# Reshaping a nanobody interface with a bacterial HPr domain-containing protein

The starting design was a 115-residue nanobody (VHH), modelled against a bacterial HPr domain-containing protein. All structures and binding effects described here are computed predictions, and experiments might show something different.

Target sequence: MRKVNIKFRDVEQVRQFVNTIDKFDASFDLGSGKKVVDAKSILGVMALDLSGPLCLRYHSDDKEIEEKIAPFVYMEA

Starting nanobody: QLQLVESGGGLVQAGGSMRLSCAASRNIDYYVMGWHRQAPGKQRELVAKIFFSAPYYADSVKGRFTISRDNTKNTVYLQMNSLKVEDTAVYYCAAIPPDGYSDYWGQGTQVTVSS

Numbering runs sequentially along each chain, without an antibody scheme. The nanobody gathered V32 of CDR1, framework residues H36 and L46, K49 of CDR2 and I96 of CDR3 around target M75, in a loop near the end of the target chain. Along CDR2, K49 hydrogen-bonded to the backbone of target V73, while F51, F52, S53, A54 and Y56 lay against the helical stretch from target E66 to P71. CDR3 reached a target strand, where P98 rested on target K3 and the backbone of G100 hydrogen-bonded to target N5.

Each variant made one substitution in the reference, the best nanobody so far, and was compared with it.

## The M75 loop and the E66 helix

The CDR1 substitution M33V left predicted binding about the same, and the starting design stayed the reference. Both methionine and the shorter valine only grazed target M75, which suggests that this side chain contributed little to the interface.

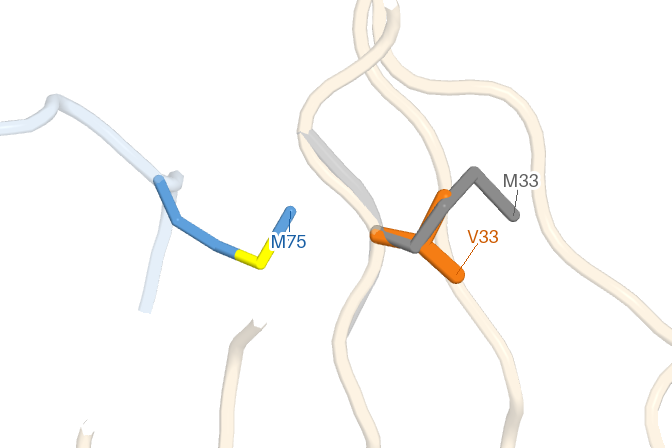
M33V beside target M75, with the old side chain in gray, the new one in orange and the target in blue. Only one of the repeated predictions is pictured each time, with dashes for its possible hydrogen bonds; the text counts only contacts that most of the models share.

With S53K in CDR2, predicted affinity was lower. Serine had hydrogen-bonded to target E66 through both its backbone and its side chain, whereas the lysine variant could not be placed reliably on the target. A nearby opposite charge was apparently not enough to make up for disturbing those short bonds.

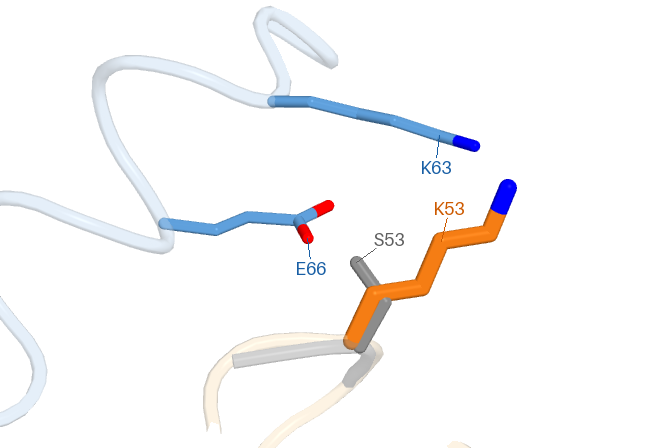
S53K laid onto the reference pose, with target K63 and E66.

Next door, F52K made computed binding go down. The phenylalanine ring had rested against target R2 and E66, and with lysine the binding arrangement became uncertain. Charged residues have nonpolar stems that a ring can cover, so lysine may have given up that packing while bringing a positive charge toward R2.

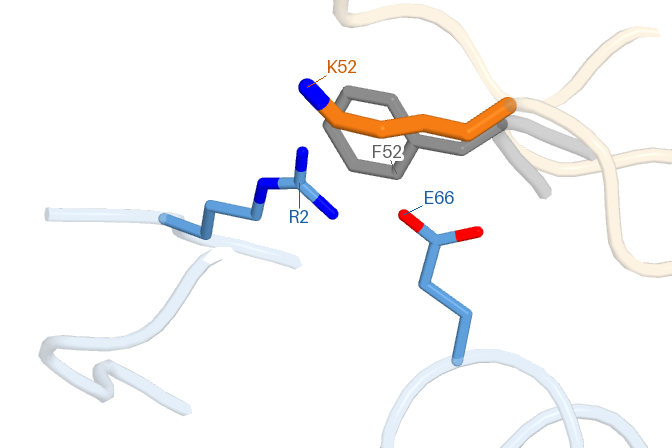
F52K superimposed on the reference pose, near target R2 and E66.

A54R, also in CDR2, was predicted to be damaging. Alanine had fitted against target E66 and E67, but no dependable pose emerged with arginine. Although two glutamates might seem inviting for a positive side chain, there was probably too little room so close to the helix.

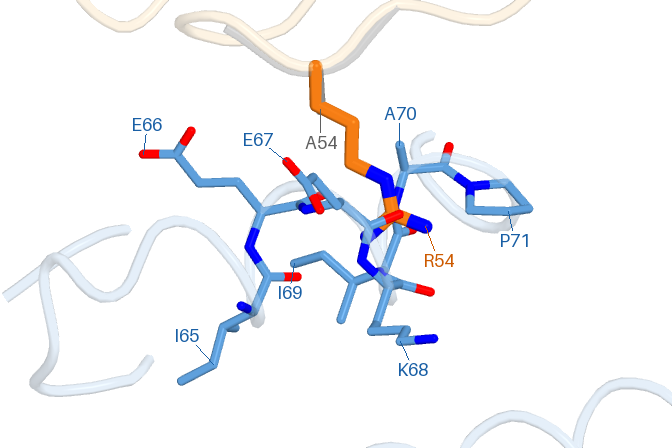
A54R overlaid on the reference pose, along target residues I65 to P71.

In CDR3, I96T was predicted to be tolerated, with no gain to carry forward. Isoleucine had packed against target Y74 and M75, while the smaller, polar threonine only brushed those residues and E76. That packing seems to have been dispensable.

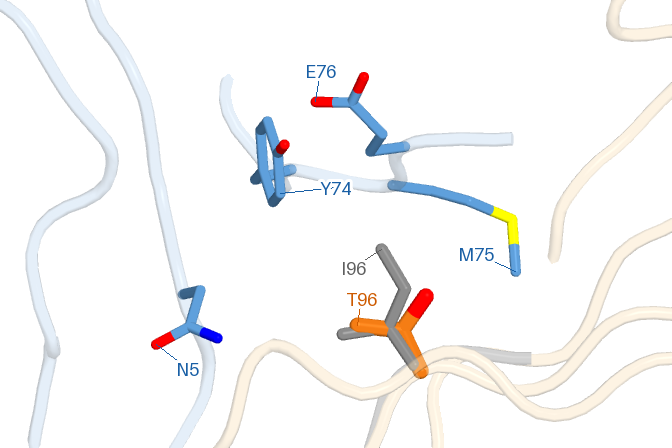
I96T with target N5, Y74, M75 and E76.

Back in CDR2, A54S gave weaker predicted binding. In place of alanine's fit against target E66 and E67, the model offered no trustworthy arrangement. Serine is only a little larger, so bulk was unlikely to be the whole story here, and burying a hydroxyl without a good partner may also have been costly.

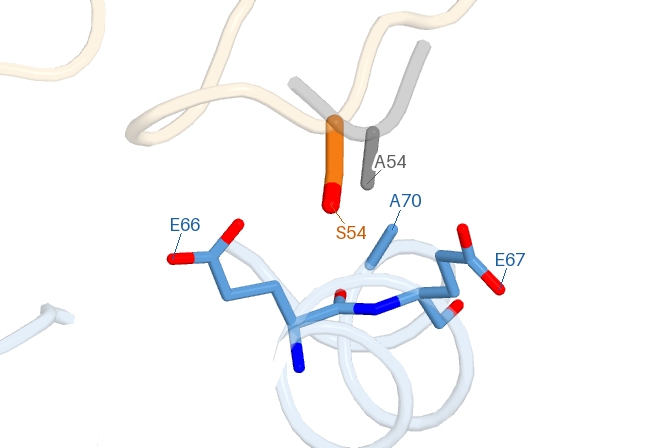
A54S facing target E66, E67 and A70.

## CDR3 between the target's strand and tail

The modelled interface improved with P98W, and this variant became the reference. Proline had leaned on target K3, whereas tryptophan packed against V4 and formed a backbone-to-backbone hydrogen bond with target N5. Proline lacks a backbone NH and restricts the chain's shape, so replacing it plausibly let CDR3 pair with the strand.

Elsewhere, binder K49 gained a hydrogen bond to the backbone of target P71, and binder S53 lost its bonds to E66. A substitution in one loop had altered the contacts of another.

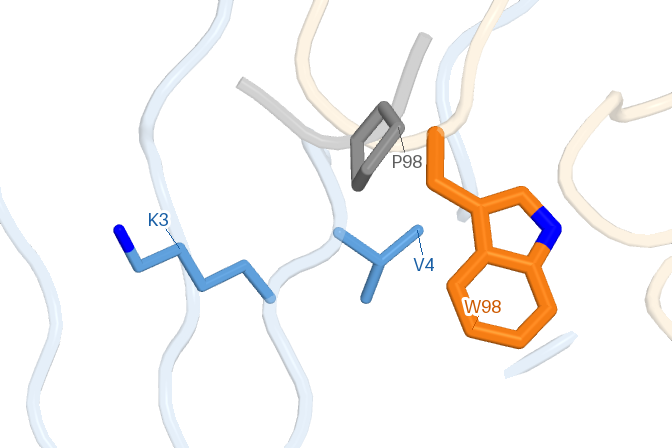
P98W next to target K3 and V4.

Further along CDR3, D103Q made predicted affinity much higher and joined W98 in the reference. Aspartate had held a negative charge close to target E76, itself negative. Neutral glutamine packed against target M75 and E76 and hydrogen-bonded to the E76 backbone. Binder W105 also settled against target A77, although binder V32 lost its packing with M75. The large gain probably came from relieving repulsion and adding contacts in the same stroke.

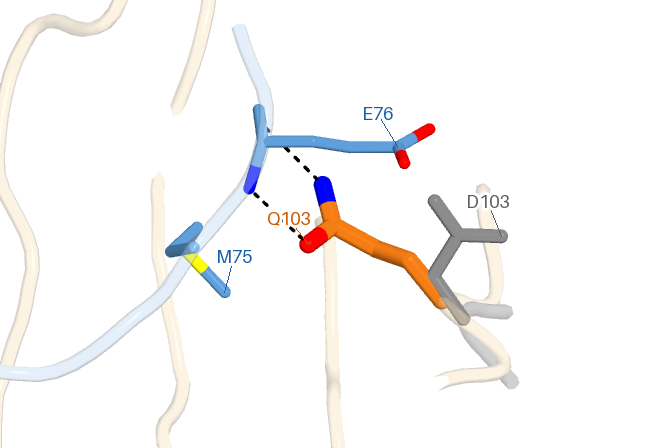
D103Q alongside target M75 and E76.

## CDR2 along the helix

S53R brought no clear change in computed binding and was not kept. In this reference, serine made only glancing contact with target E66. Arginine formed a salt bridge with E66 and packed against target K63, while binder K49 gained a bond to the backbone of target A70. However, arginine also sat near the positive charges of target R2 and K63, which may have cancelled the benefit. Unlike the earlier lysine, it had no serine hydrogen bonds to displace, a possible reason for the different outcomes.

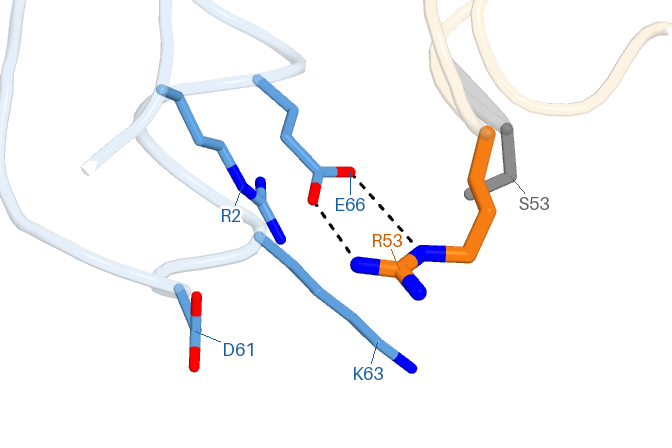
S53R among target R2, D61, K63 and E66.

The modelled interface deteriorated with F51I. Phenylalanine had spanned target V4 in the strand, E66 and I69 in the helix, and V73 in the loop. Isoleucine reached only A70 and V73, and renewed packing of binder V32 against target M75 did not compensate. This largely nonpolar patch appeared to need the reach of the ring.

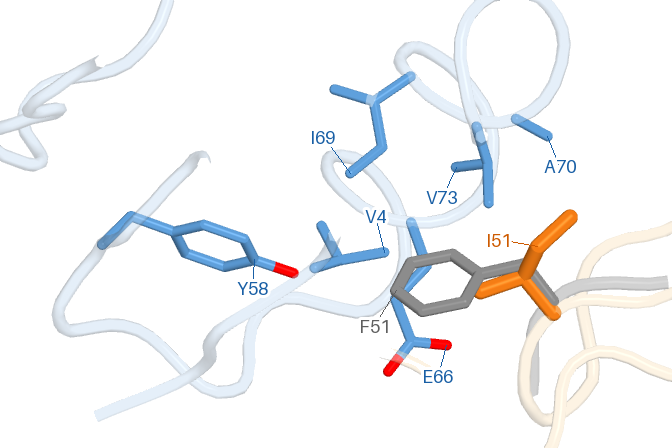
F51I surrounded by target V4, Y58, E66, I69, A70 and V73.

Predicted affinity held roughly steady with Y56I, so the reference kept its tyrosine. The ring had lain against target P71, and isoleucine covered both P71 and A70. Binder V32 gained packing with target M75, as did F51 with A70. In exchange, binder K49 stopped packing against P71, A54 lost its packing with E66, and binder D99 lost a salt bridge to target K3. The gains and losses seem to have balanced.

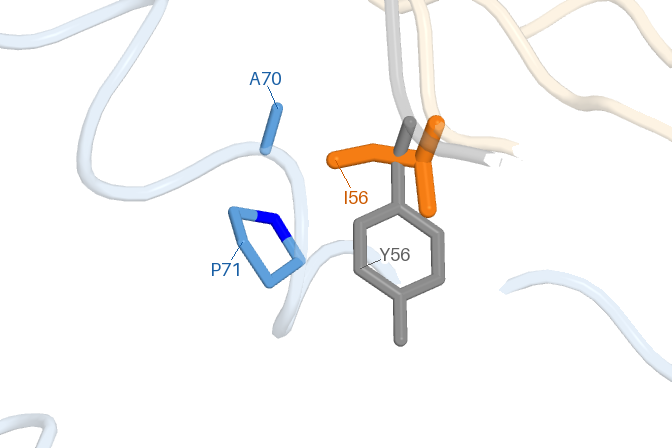
Y56I against target A70 and P71.

K49D made predicted binding far weaker. Lysine had hydrogen-bonded to the backbones of target P71 and V73 while packing against P71 and M75, and the aspartate variant found no convincing placement. Backbone carbonyl oxygens suit a positive hydrogen-bond donor on a long arm. Aspartate is short and negative, so it probably could neither reach nor satisfy them.

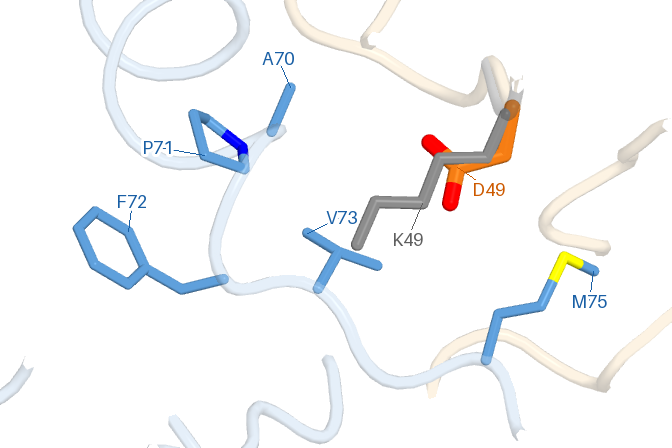
K49D laid onto the reference pose, with target A70, P71, F72, V73 and M75.

Computed binding went down with P55S. Proline had only skimmed target A70, and serine made no lasting contact, although binder V32 gained packing with target M75 and K49 a bond to the A70 backbone. These contacts do not explain the loss. Proline may have helped hold CDR2 in shape.

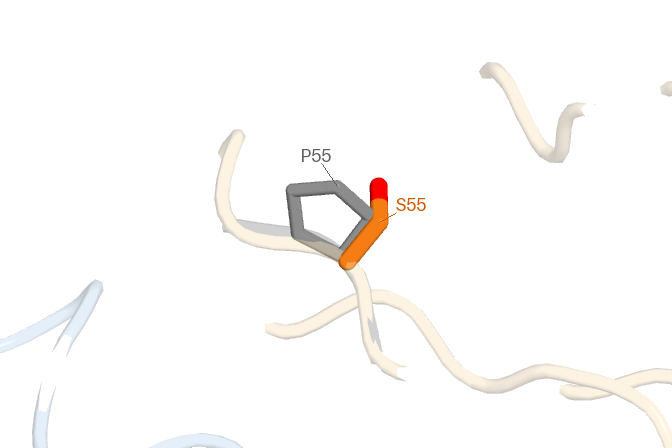
P55S in the nanobody, with no target residue close enough to be drawn.

## The strand edge and the loop around V73

In CDR3, W98F was predicted to be advantageous, and it entered the reference alongside Q103. Like tryptophan, phenylalanine packed against target V4 and made the backbone hydrogen bond with N5, while binder V32 regained its packing with target M75. The smaller ring may have seated more comfortably, though the contacts at position 98 itself do not distinguish the two.

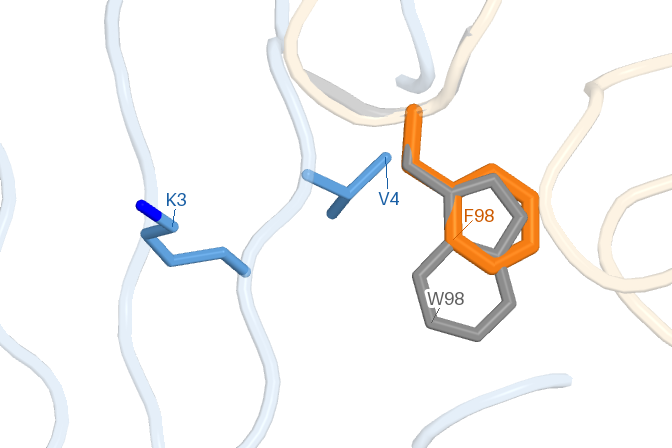
W98F beside target K3 and V4.

K49V in CDR2 lowered predicted affinity. Valine gave up lysine's hydrogen bonds to the backbones of target P71 and V73 and scarcely reached V73 and M75. Binder V32 also lost its packing with M75. Together with K49D, this suggests that the position depended on lysine's length and its hydrogen-bonding tip.

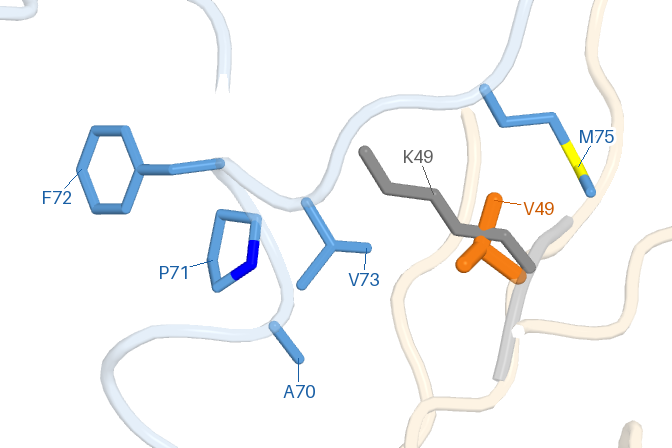
K49V near target A70, P71, F72, V73 and M75.

With V32Y in CDR1, the modelled interface deteriorated sharply. Valine had nestled against target V73 and M75, whereas the tyrosine variant had no well-defined position on the target. A large ring in this space probably kept the surrounding surfaces from closing together.

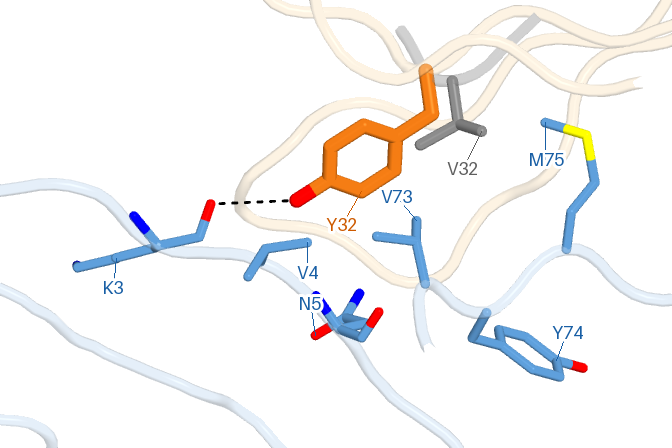
V32Y superimposed on the reference pose, with target K3 to N5 and V73 to M75.

## Side chains facing E66 and M75

F52L in CDR2 left predicted binding essentially unchanged and was not adopted. Leucine packed against target R2 and E66 as phenylalanine had, and binder S53 recovered a hydrogen bond to E66. Set beside F52K, this suggests that the position called for a nonpolar side chain, with or without a ring.

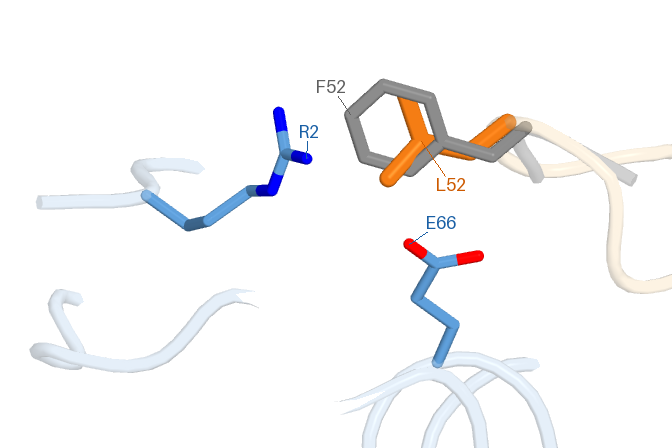
F52L with target R2 and E66.

A94W, at the base of CDR3, was predicted to be severely damaging. Alanine had made only faint contact with target M75, and with tryptophan the complex could not be modelled with confidence. Faint contact need not mean spare room, and the bulky ring may have crowded M75 or the binder residues around it.

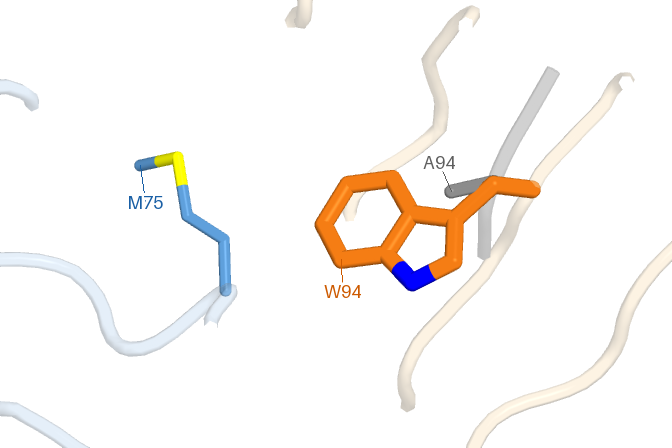
A94W overlaid on the reference pose, beside target M75.

In CDR2, A54I made computed binding go down. Isoleucine kept alanine's contacts with target E66 and E67 and added A70, which binder F51 now also reached. Yet binder K49 lost both its hydrogen bond and its packing with target P71, and F52 lost its packing with target R2. The extra bulk seems to have shifted CDR2, gaining local contact at its neighbours' expense.

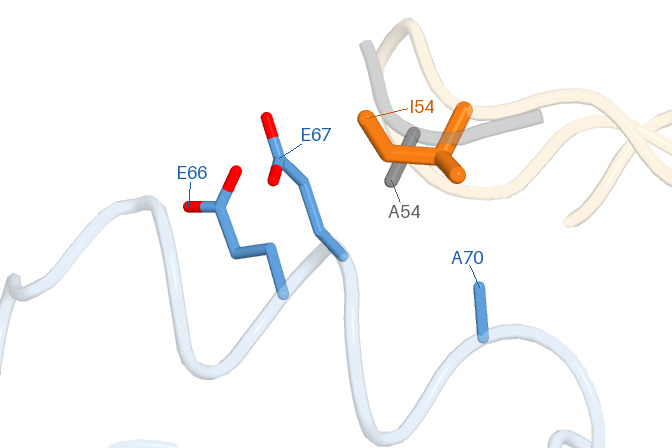
A54I against target E66, E67 and A70.

## The whole interface

The best design was the reference established by W98F. It differed from the start by P98F and D103Q, both in CDR3, and had much higher predicted affinity and a confidently modelled interface.

Final nanobody: QLQLVESGGGLVQAGGSMRLSCAASRNIDYYVMGWHRQAPGKQRELVAKIFFSAPYYADSVKGRFTISRDNTKNTVYLQMNSLKVEDTAVYYCAAIPFDGYSQYWGQGTQVTVSS

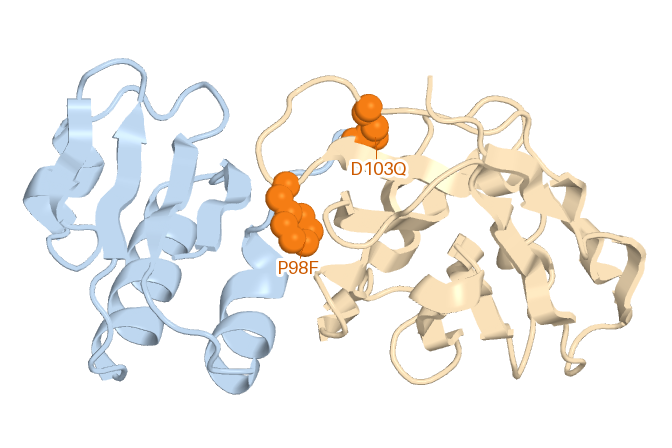
The final complex, with the target in pale blue, the nanobody in pale orange and the side chains from P98F and D103Q as orange spheres.

Along the target's strand, the predictions favor an aromatic residue at binder position 98 that packs against V4 and leaves its backbone free to bond with N5, with phenylalanine preferred over tryptophan. Near target E76, they favor a neutral hydrogen-bonding glutamine at binder position 103 over a negative charge. Between these sites, they favor a long donor, K49, for the backbone of target P71 and V73, and a broad ring, F51, across target V4, I69 and V73.

Around these anchors, the modelled interface does best with compact binder residues at V32, A54 and A94, proline at 55 and a nonpolar side chain at 52. Positions 33, 56 and 96 each accepted the one smaller replacement tried. The changes to avoid are added bulk at 32, 54 or 94, even a small polar group at 54, and a shorter side chain at 49 or 51. Positive charges at 52 to 54 brought no predicted gain, despite the acidic target helix beside them.